# Designing a minibinder against dTDP-4-dehydrorhamnose 3,5-epimerase

The target is a bacterial dTDP-4-dehydrorhamnose 3,5-epimerase.

Target sequence: MKFTHLEIQGLVLVELKLFGDARGFFVERFHEARFAEAGLPTHFAQDNHSRSAPGVLRGLHYQHTPPQGKLVGCIRGRIWDVAVDVRAGSKTYGQHYGVELSDMNGKLLWIPPGFAHGFCVLGTESADVLYKVTNPYNPPGEGGIKWDDAELAVAWPLAELPGGKPTISARDEKGMAFATYKANPVAW

Starting minibinder sequence: DRYIIGFSSPVPEADTEEEVREAMRELLEKAKKIVEKYGDRVESVRMYEREKYVVVKIAVRDR

The predicted pose of the binder on its target:
């Protein structure tokens, strides 16, 4: 298990060791002592599992009350996972990081509180996302920023989606502009 | 295999290439620092205008 602290302070790429042979593989996805050694949380309040069809895009989401950190992985299929720094005063405020997470590449992304999160499903199969959160889900404490906000300019790999465009919920299409977020930012 | 670091800045209201370049100095310095940090792991640096923003995307090989 390898931990890489990324350019945007607080993001950590976790690379898992898959143990495989002709029958399949085994992988440790969370290890308390190794997470503690890397400076990551060891207490998670809730696990979430979603399944999304090819070309589905979800995000950009955050929870401010209570704040959530997220340990994101893909246990079936492939996603492009995105974190956007929404911490007012950060030297990387408004910057984003994108990476492929898949059932084959053994990658997880640790996203601390203060980031907006989203992903889109790559390829022709559905994707299963399994993620741990540091505080329970609370719908009144959520916020959303538009996935295609022109200022954030998130590098979604749209050409890799069926028909070159994502499938997005009405709620996520109505995410706020980043300019609106900046006018009254969350105090993290 | 790779990941993307991305950011943008508003298109400056300037009439010459020199004025645009000066107004965008902070964006270019940020990109330069990232390129210097990763060295030959940088696969591409893309800079382009979209809507009212100049966008930077830096692809970095994860090895």
């Amino acid at each position: 298990m390898k931990f890489t602290h990324l350019e945007i302070q607080g993001l950590v790429l976790v690379e898992l060791k898959l143990f495989g042979d002709a029958r399949g593989f085994f992988v440790e996805r969370f290890h308390e002592a190794r997470f503690a050694e890397a400076g990551l949380p060891t207490h998670f309040a809730q696990d979430n599992h979603s399944r999304s069809a090819p070309g589905v895009l979800r995000g950009l989401h955050y929870q401010h009350t209570p704040p959530q950190g997220k340990l994101v992985g893909c246990i079936r299929g492939r996603i492009w996972d995105v974190a956007v720094d929404v911490r007012a005063g950060s030297k990387t405020y408004g910057q984003h990081y994108g990476v492929e997470l898949s059932d084959m590449n053994g990658k997880l992304l640790w996203i601390p509180p203060g980031f907006a999160h989203g992903f889109c499903v790559l390829g022709t199969e559905s994707a299963d996302v399994l993620y741990k959160v540091t505080n329970p889900y609370n719908p009144p404490g959520e916020g959303g920023i538009k996935w295609d906000d022109a200022e954030l300019a998130v590098a979604w790999p749209l050409a890799e989606l069926p028909g070159g465009k994502p499938t997005i919920s009405a709620r996520d299409e109505k995410g706020m502009a980043f300019a609106t977020y900046k006018a009254n930012p969350v105090a993290w | 295999d790779r990941y993307i670091i991305g950011f943008s800045s508003p298109v400056p209201e300037a009439d010459t290439e020199e004025e645009v370049r000066e107004a965008m100095r902070e964006l270019l310095e940020k990109a330069k620092k990232i390129v210097e940090k990763y060295g030959d792991r940088v696969e591409s640096v893309r800079m382009y205008e979209r809507e009212k923003y100049v966008v930077v995307k830096i692809a970095v090989r994860d090895r």

All structures here are computed rather than measured, so read every effect on binding as a prediction.

## 1. What does p.Lys57His do to binding?

Predicted binding improves greatly. Lys57, on the binder's third strand, rests against the target's Ala155. Histidine keeps that contact and adds a hydrogen bond to the backbone of target Ala153, which plausibly anchors the strand. Elsewhere, binder Asp1 gains a hydrogen bond to target Asn105, while binder Ile34 loses touch with target Glu7. This mutant becomes the baseline.

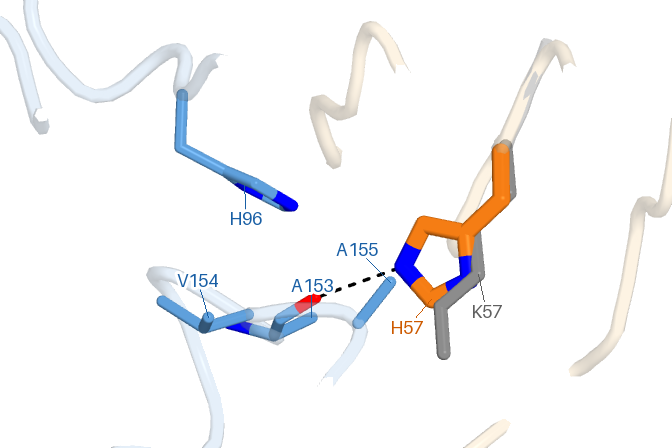
The p.Lys57His site beside target Ala153 and Ala155, with the old side chain in gray, the new one in orange and target residues in blue. The close-ups each come from a single predicted structure, whose polar contacts are dashed; the description keeps to bonds found in a majority of the models.

## 2. Can I order p.Lys30Phe without worrying about losing binding?

No, binding is predicted to drop. Lys30, in the binder's first helix, only grazes the target's Gln95, whereas phenylalanine sits firmly against it. The added contact does not explain the decline, though an aromatic ring may be a poor replacement for a charged group at this spot. Lys30 stays.

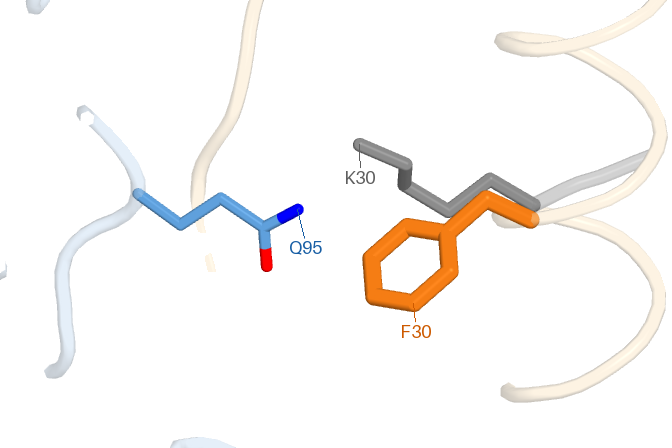
The p.Lys30Phe mutation next to target Gln95.

## 3. What is the expected binding outcome of p.Ile4Asn?

Binding probably diminishes. Ile4, on the binder's first strand, pairs its backbone with target Gly98 and lays its side chain against target Trp80 and Ala155. Asparagine keeps the pairing and the Trp80 contact but misses Ala155. A polar amide likely suits the tryptophan's ring less well than a hydrocarbon does. Binder Arg2 picks up target Trp80 and a salt bridge to Glu100, but also nears the like-charged Arg78. Ile4 is kept.

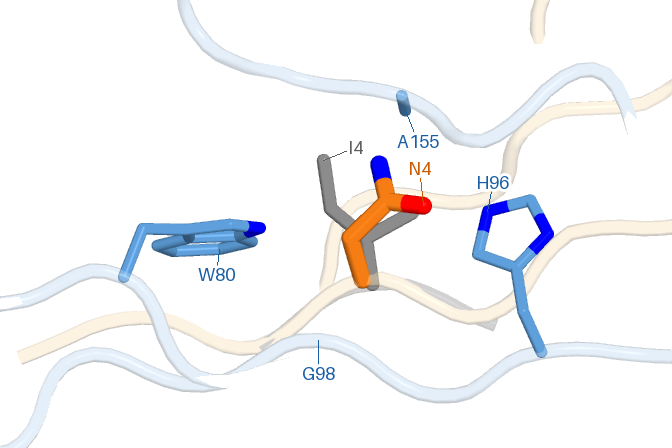
The p.Ile4Asn mutation with target Trp80, Gly98 and Ala155.

## 4. Is p.Gly6Gln likely to harm binding?

Yes, the prediction is far worse. Gly6, on the binder's first strand, uses its backbone to hydrogen-bond with the target's His96. With glutamine, the binder finds no reliable placement, so there are no new contacts to interpret. A reasonable inference is that the strands approach too closely here to admit a long side chain. Gly6 remains.

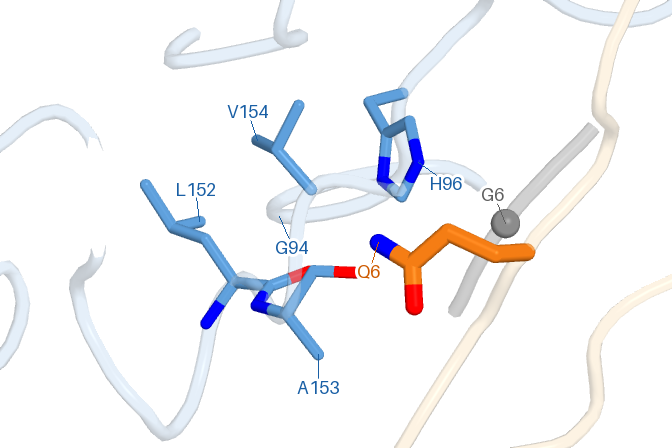
The p.Gly6Gln mutant laid onto the baseline's pose, near target Gly94, His96, Leu152, Ala153 and Val154.

## 5. How does p.Glu51Asp affect the bound state?

Its modelled stability is essentially unaltered. Glu51 lies in a binder loop and touches the target's Ala150, as does the shorter aspartate, so the extra reach seems unnecessary. Binder Asp1 also ends up clear of the like-charged target Glu100, with no evident benefit. The baseline keeps Glu51.

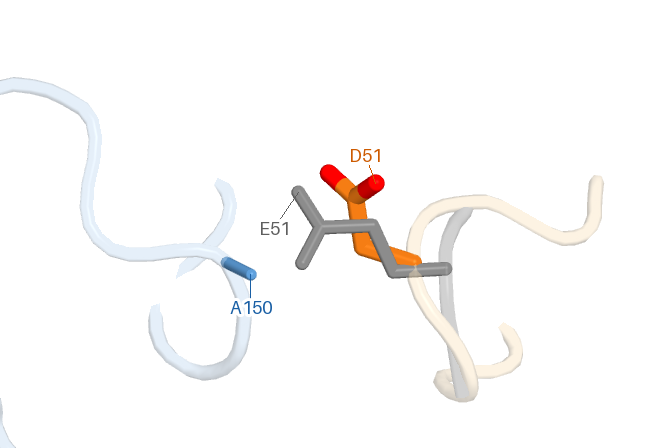
The p.Glu51Asp mutation beside target Ala150.

## 6. What affinity change is expected for p.Asp62Trp?

None to speak of is predicted. Asp62, near the binder's C-terminus, forms a salt bridge with target Lys107. Tryptophan instead leans on target Leu13 and Lys107 and hydrogen-bonds to Glu15. Meanwhile binder Asp1 loses both its hydrogen bond to target Asn105 and its unfavourable proximity to Glu100. The gains and losses may simply cancel, and Asp62 is retained.

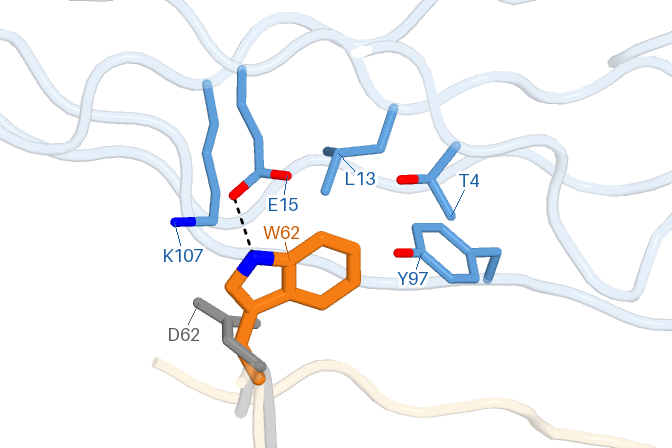
The p.Asp62Trp mutation among target Leu13, Glu15 and Lys107.

## 7. What effect does p.His57Leu have on binding?

Binding suffers in the model. Leucine still meets the target's Ala155, but its side chain cannot make histidine's hydrogen bond to the Ala153 backbone. Binder Ile4 also loses target Ala155, while binder Ile34 regains target Glu7. Hydrophobic contact alone appears insufficient at position 57, and histidine stays.

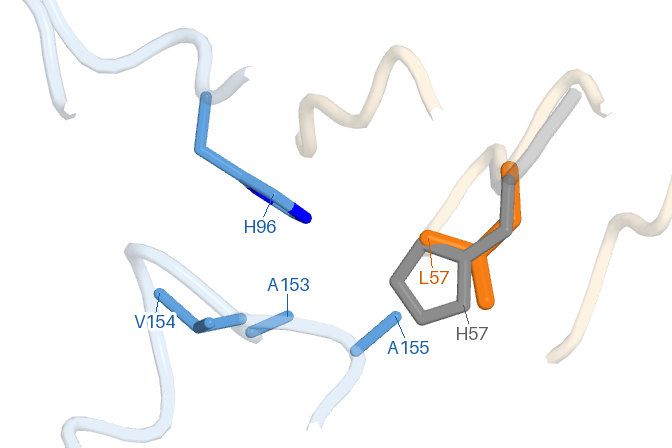
The p.His57Leu mutation near target Ala153 and Ala155.

## 8. Can I order p.His57Asn and expect binding to hold?

No, predicted binding falls. Asparagine can form hydrogen bonds, but here it only brushes target His96, Ala153 and Ala155, and the bond to the Ala153 backbone is gone. Binder Ile4 again loses target Ala155. Polarity evidently needs the right reach and shape, which the histidine ring seems to supply. The baseline is unchanged.

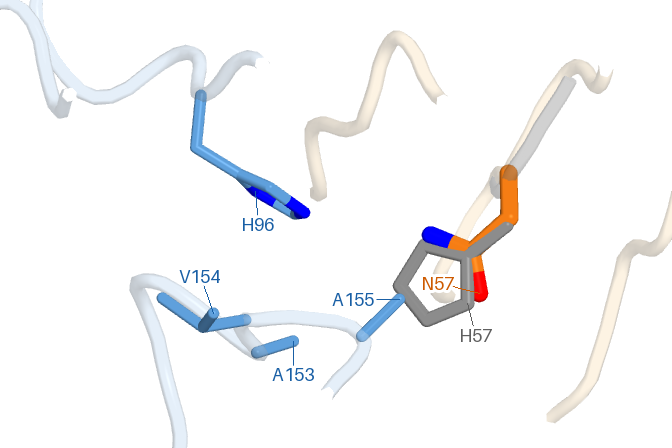
The p.His57Asn mutation with target His96, Ala153 and Ala155.

## 9. What binding outcome should we expect from p.Tyr53Leu?

Weaker binding is the computed result. Tyr53, on the binder's third strand, lies against target Ala150 and Glu151. Leucine touches the same residues, and binder Arg63 even gains a salt bridge to target Glu15, so the contacts alone do not account for the loss. Perhaps a broad, flat ring covers this loop better than a branched chain. Tyr53 is kept.

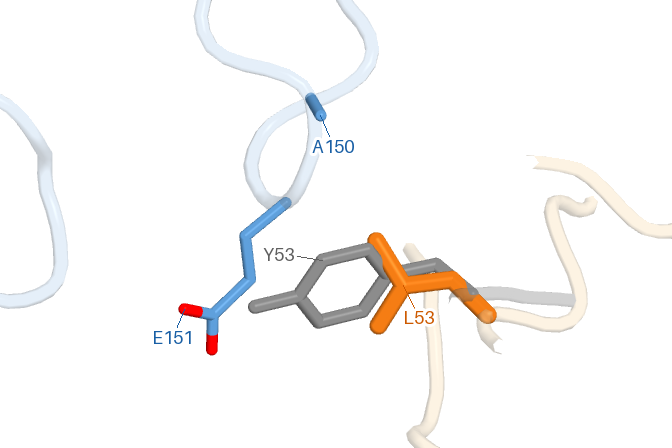
The p.Tyr53Leu mutation against target Ala150 and Glu151.

## 10. Is p.Lys37Phe likely to be harmful to binding?

No, it is predicted to be neutral. Lys37, in the binder's first helix, forms a salt bridge with target Glu7. Phenylalanine trades that for packing against target Leu6 and Glu7, while binder Tyr3 reaches target Leu13 and binder Ile34 returns to Glu7. Either the packing compensates or the salt bridge is worth little. Lys37 stays.

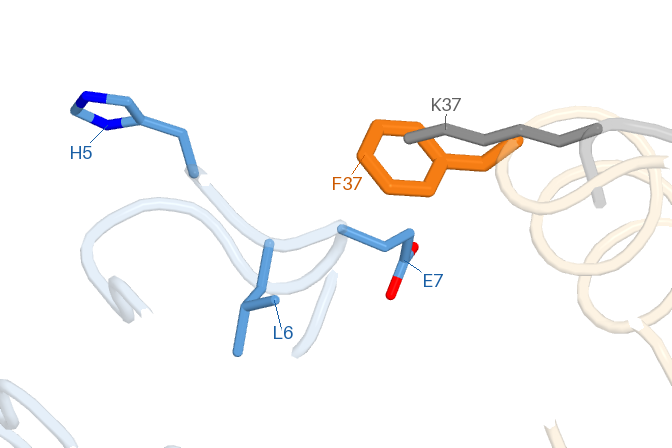
The p.Lys37Phe mutation beside target Leu6 and Glu7.

## 11. What is the impact of p.Tyr53Lys on the bound state?

The modelled complex is strongly destabilised. Lysine keeps tyrosine's contact with target Glu151 but loses Ala150, and it forms no salt bridge despite the neighbouring acid. Taken with the leucine mutant, this suggests that covering the loop matters more than matching its charge: tyrosine does best, leucine worse and lysine worst. Tyr53 remains.

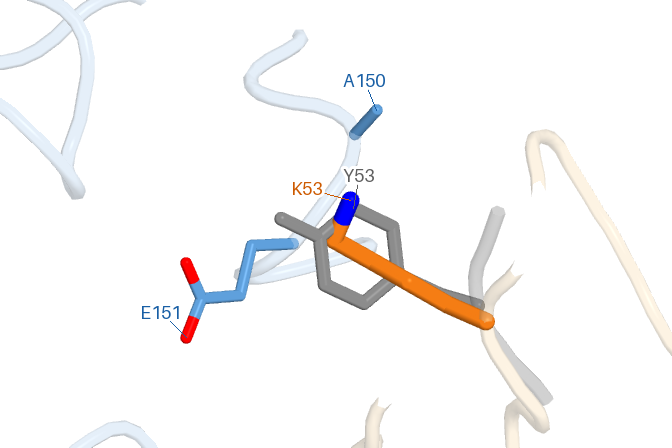
The p.Tyr53Lys mutation near target Ala150 and Glu151.

## 12. What is the expected affinity change for p.His57Met?

A large decrease is predicted. Methionine touches target Ala155 but lacks the hydrogen bond to the Ala153 backbone, and binder Ile4 loses target Ala155 once more. Lysine, leucine, asparagine and methionine all miss that bond and all trail histidine, which supports its importance. The contacts do not show why methionine fares worse than leucine. His57 is retained.

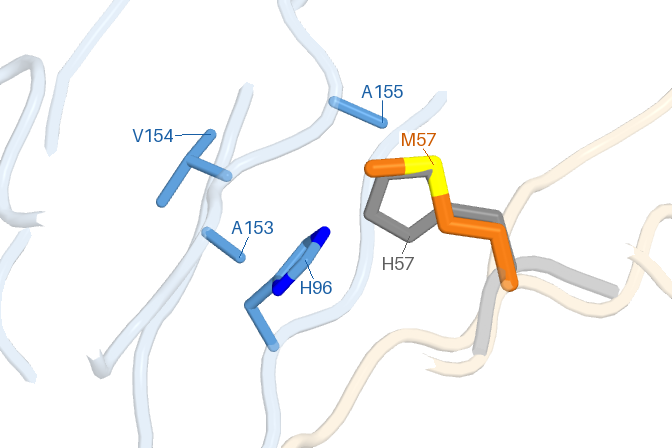
The p.His57Met mutation beside target Ala153 and Ala155.

## 13. What does p.Glu51Gln do to binding?

Predicted binding is about the same. Glutamine removes the negative charge from this binder loop position and still rests on target Ala150. Since aspartate is tolerated too, neither charge nor exact length appears to matter much here. The baseline keeps Glu51.

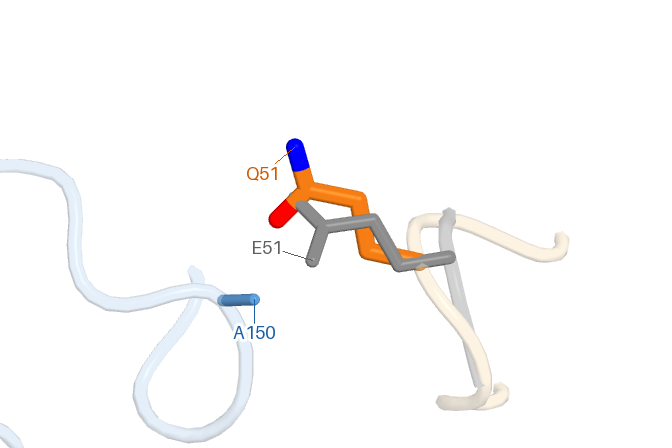
The p.Glu51Gln mutation next to target Ala150.

## 14. Can I order p.Phe7Leu without worrying about losing binding?

Yes, binding is expected to hold steady. Phe7, on the binder's first strand, sits against target Gln95, and leucine does the same. Neighbouring binder Gly6 gives up a hydrogen bond to target His96, though their backbone-to-backbone pairing persists. An aromatic ring seems optional here, but with nothing gained, Phe7 stays.

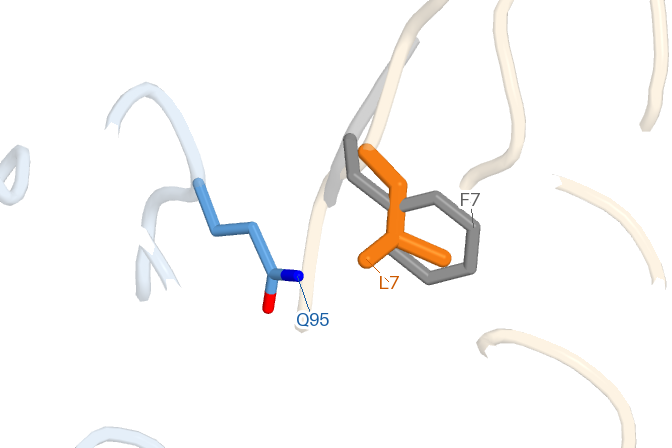
The p.Phe7Leu mutation against target Gln95.

## 15. What is the expected binding outcome of p.Lys37His?

Binding is probably unchanged. Histidine gives up the salt bridge to target Glu7 and makes no lasting contact of its own, while binder Lys30 gains a hydrogen bond to target Gln95. With both phenylalanine and histidine tolerated, the salt bridge looks dispensable. The baseline still carries Lys37.

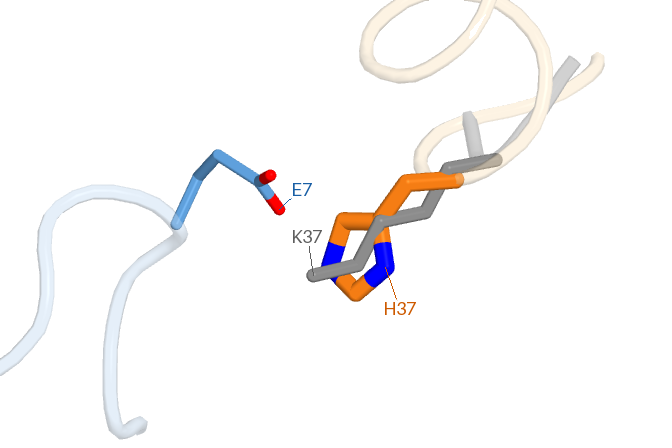
The p.Lys37His mutation near target Glu7.

## 16. Is p.Tyr3Phe likely to harm binding?

No, it is predicted to help. Tyr3, on the binder's first strand, packs against target Tyr97 and Val99. Phenylalanine keeps both contacts and lacks only the hydroxyl, so no new contact explains the gain. The hydroxyl makes no hydrogen bond to the target, and removing it may spare the cost of stripping water from a polar group on a hydrophobic patch. This mutant becomes the baseline, carrying His57 with it.

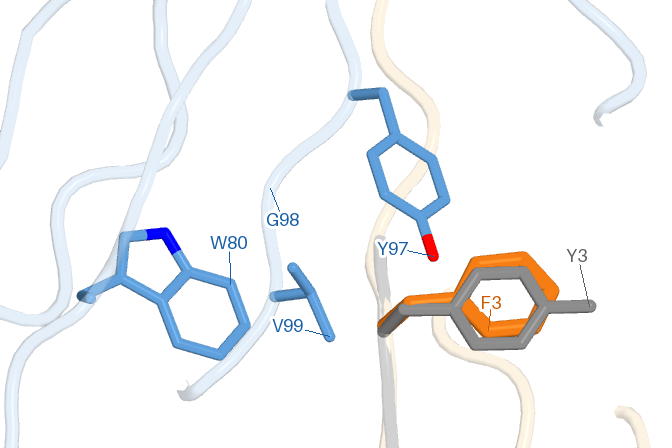
The p.Tyr3Phe mutation beside target Tyr97 and Val99.

## 17. How does p.Phe7Gln affect the bound state?

It is destabilised in the prediction. Glutamine keeps phenylalanine's contact with target Gln95 and adds a hydrogen bond to it. Binder Lys37 and Tyr38 also settle against target Glu7, and binder Arg50 against target Ala150, yet these additions bring no net benefit. Because leucine is tolerated and glutamine is not, position 7 probably favours a hydrophobic side chain. Phe7 is kept.

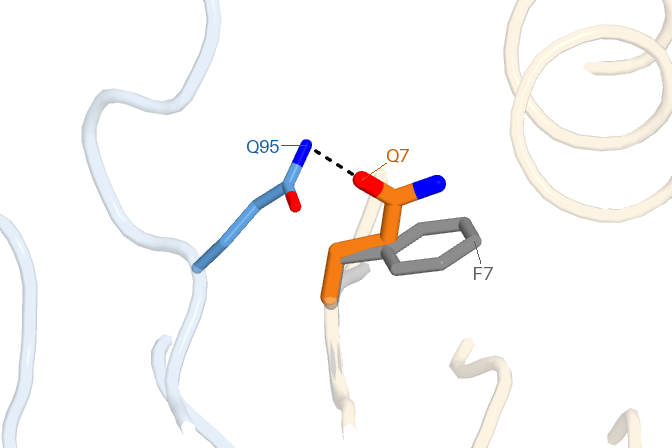
The p.Phe7Gln mutation next to target Gln95.

## 18. What affinity change is expected for p.Ile4Val?

The model shows none of note. Valine preserves the backbone pairing with target Gly98 and the contact with Trp80, but falls short of Ala155. Asparagine loses that same contact and does worse, so its penalty more likely comes from polarity than from missing Ala155. Ile4 stays.

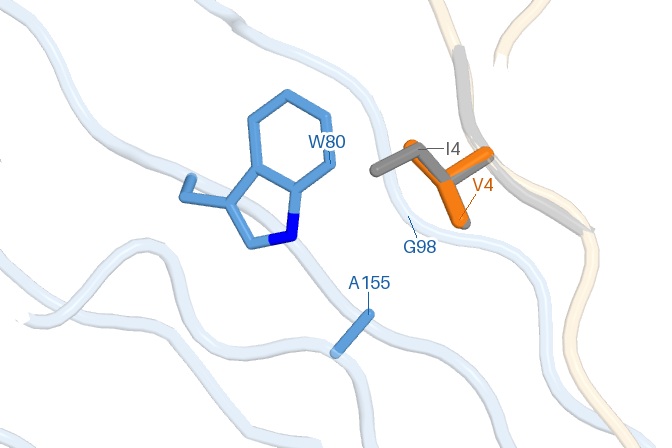
The p.Ile4Val mutation with target Trp80, Gly98 and Ala155.

## What the predictions favour against this target

The best design is p.Tyr3Phe + p.Lys57His. It has a confidently modelled interface and is predicted to bind far better than the starting minibinder.

Final sequence: DRFIIGFSSPVPEADTEEEVREAMRELLEKAKKIVEKYGDRVESVRMYEREKYVVVHIAVRDR

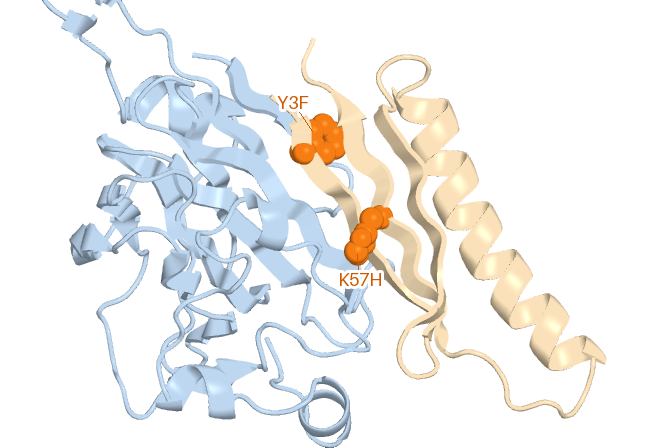
The whole final complex, with the target in pale blue, the binder in pale orange and the side chains changed from the start as orange spheres.

The predictions favour a binder whose first strand pairs, backbone to backbone, with the target's His96 and Gly98. Along that strand, they prefer phenylalanine at position 3 against target Tyr97 and Val99, isoleucine or valine at 4 against Trp80, glycine at 6, and phenylalanine or leucine at 7 against Gln95.

The binder's third strand covers the target loop from Ala150 to Ala155. Here the models favour tyrosine at 53, over Ala150 and Glu151, and histidine at 57, where it can both touch Ala155 and hydrogen-bond to the Ala153 backbone. Binder Val55 rests on target Ala153 between them, though it is untested. Binder positions 37, 51 and 62 tolerate the substitutions tried, even when a salt bridge is lost.

The predictions argue against polar amides at binder positions 4 and 7, a long side chain at 6, phenylalanine at 30, giving up the ring at 53, and anything at 57 that drops the bond to the target's backbone. Extra contacts alone are a poor guide: this target appears to reward a closely paired strand, well-matched hydrophobic side chains and a precisely placed histidine.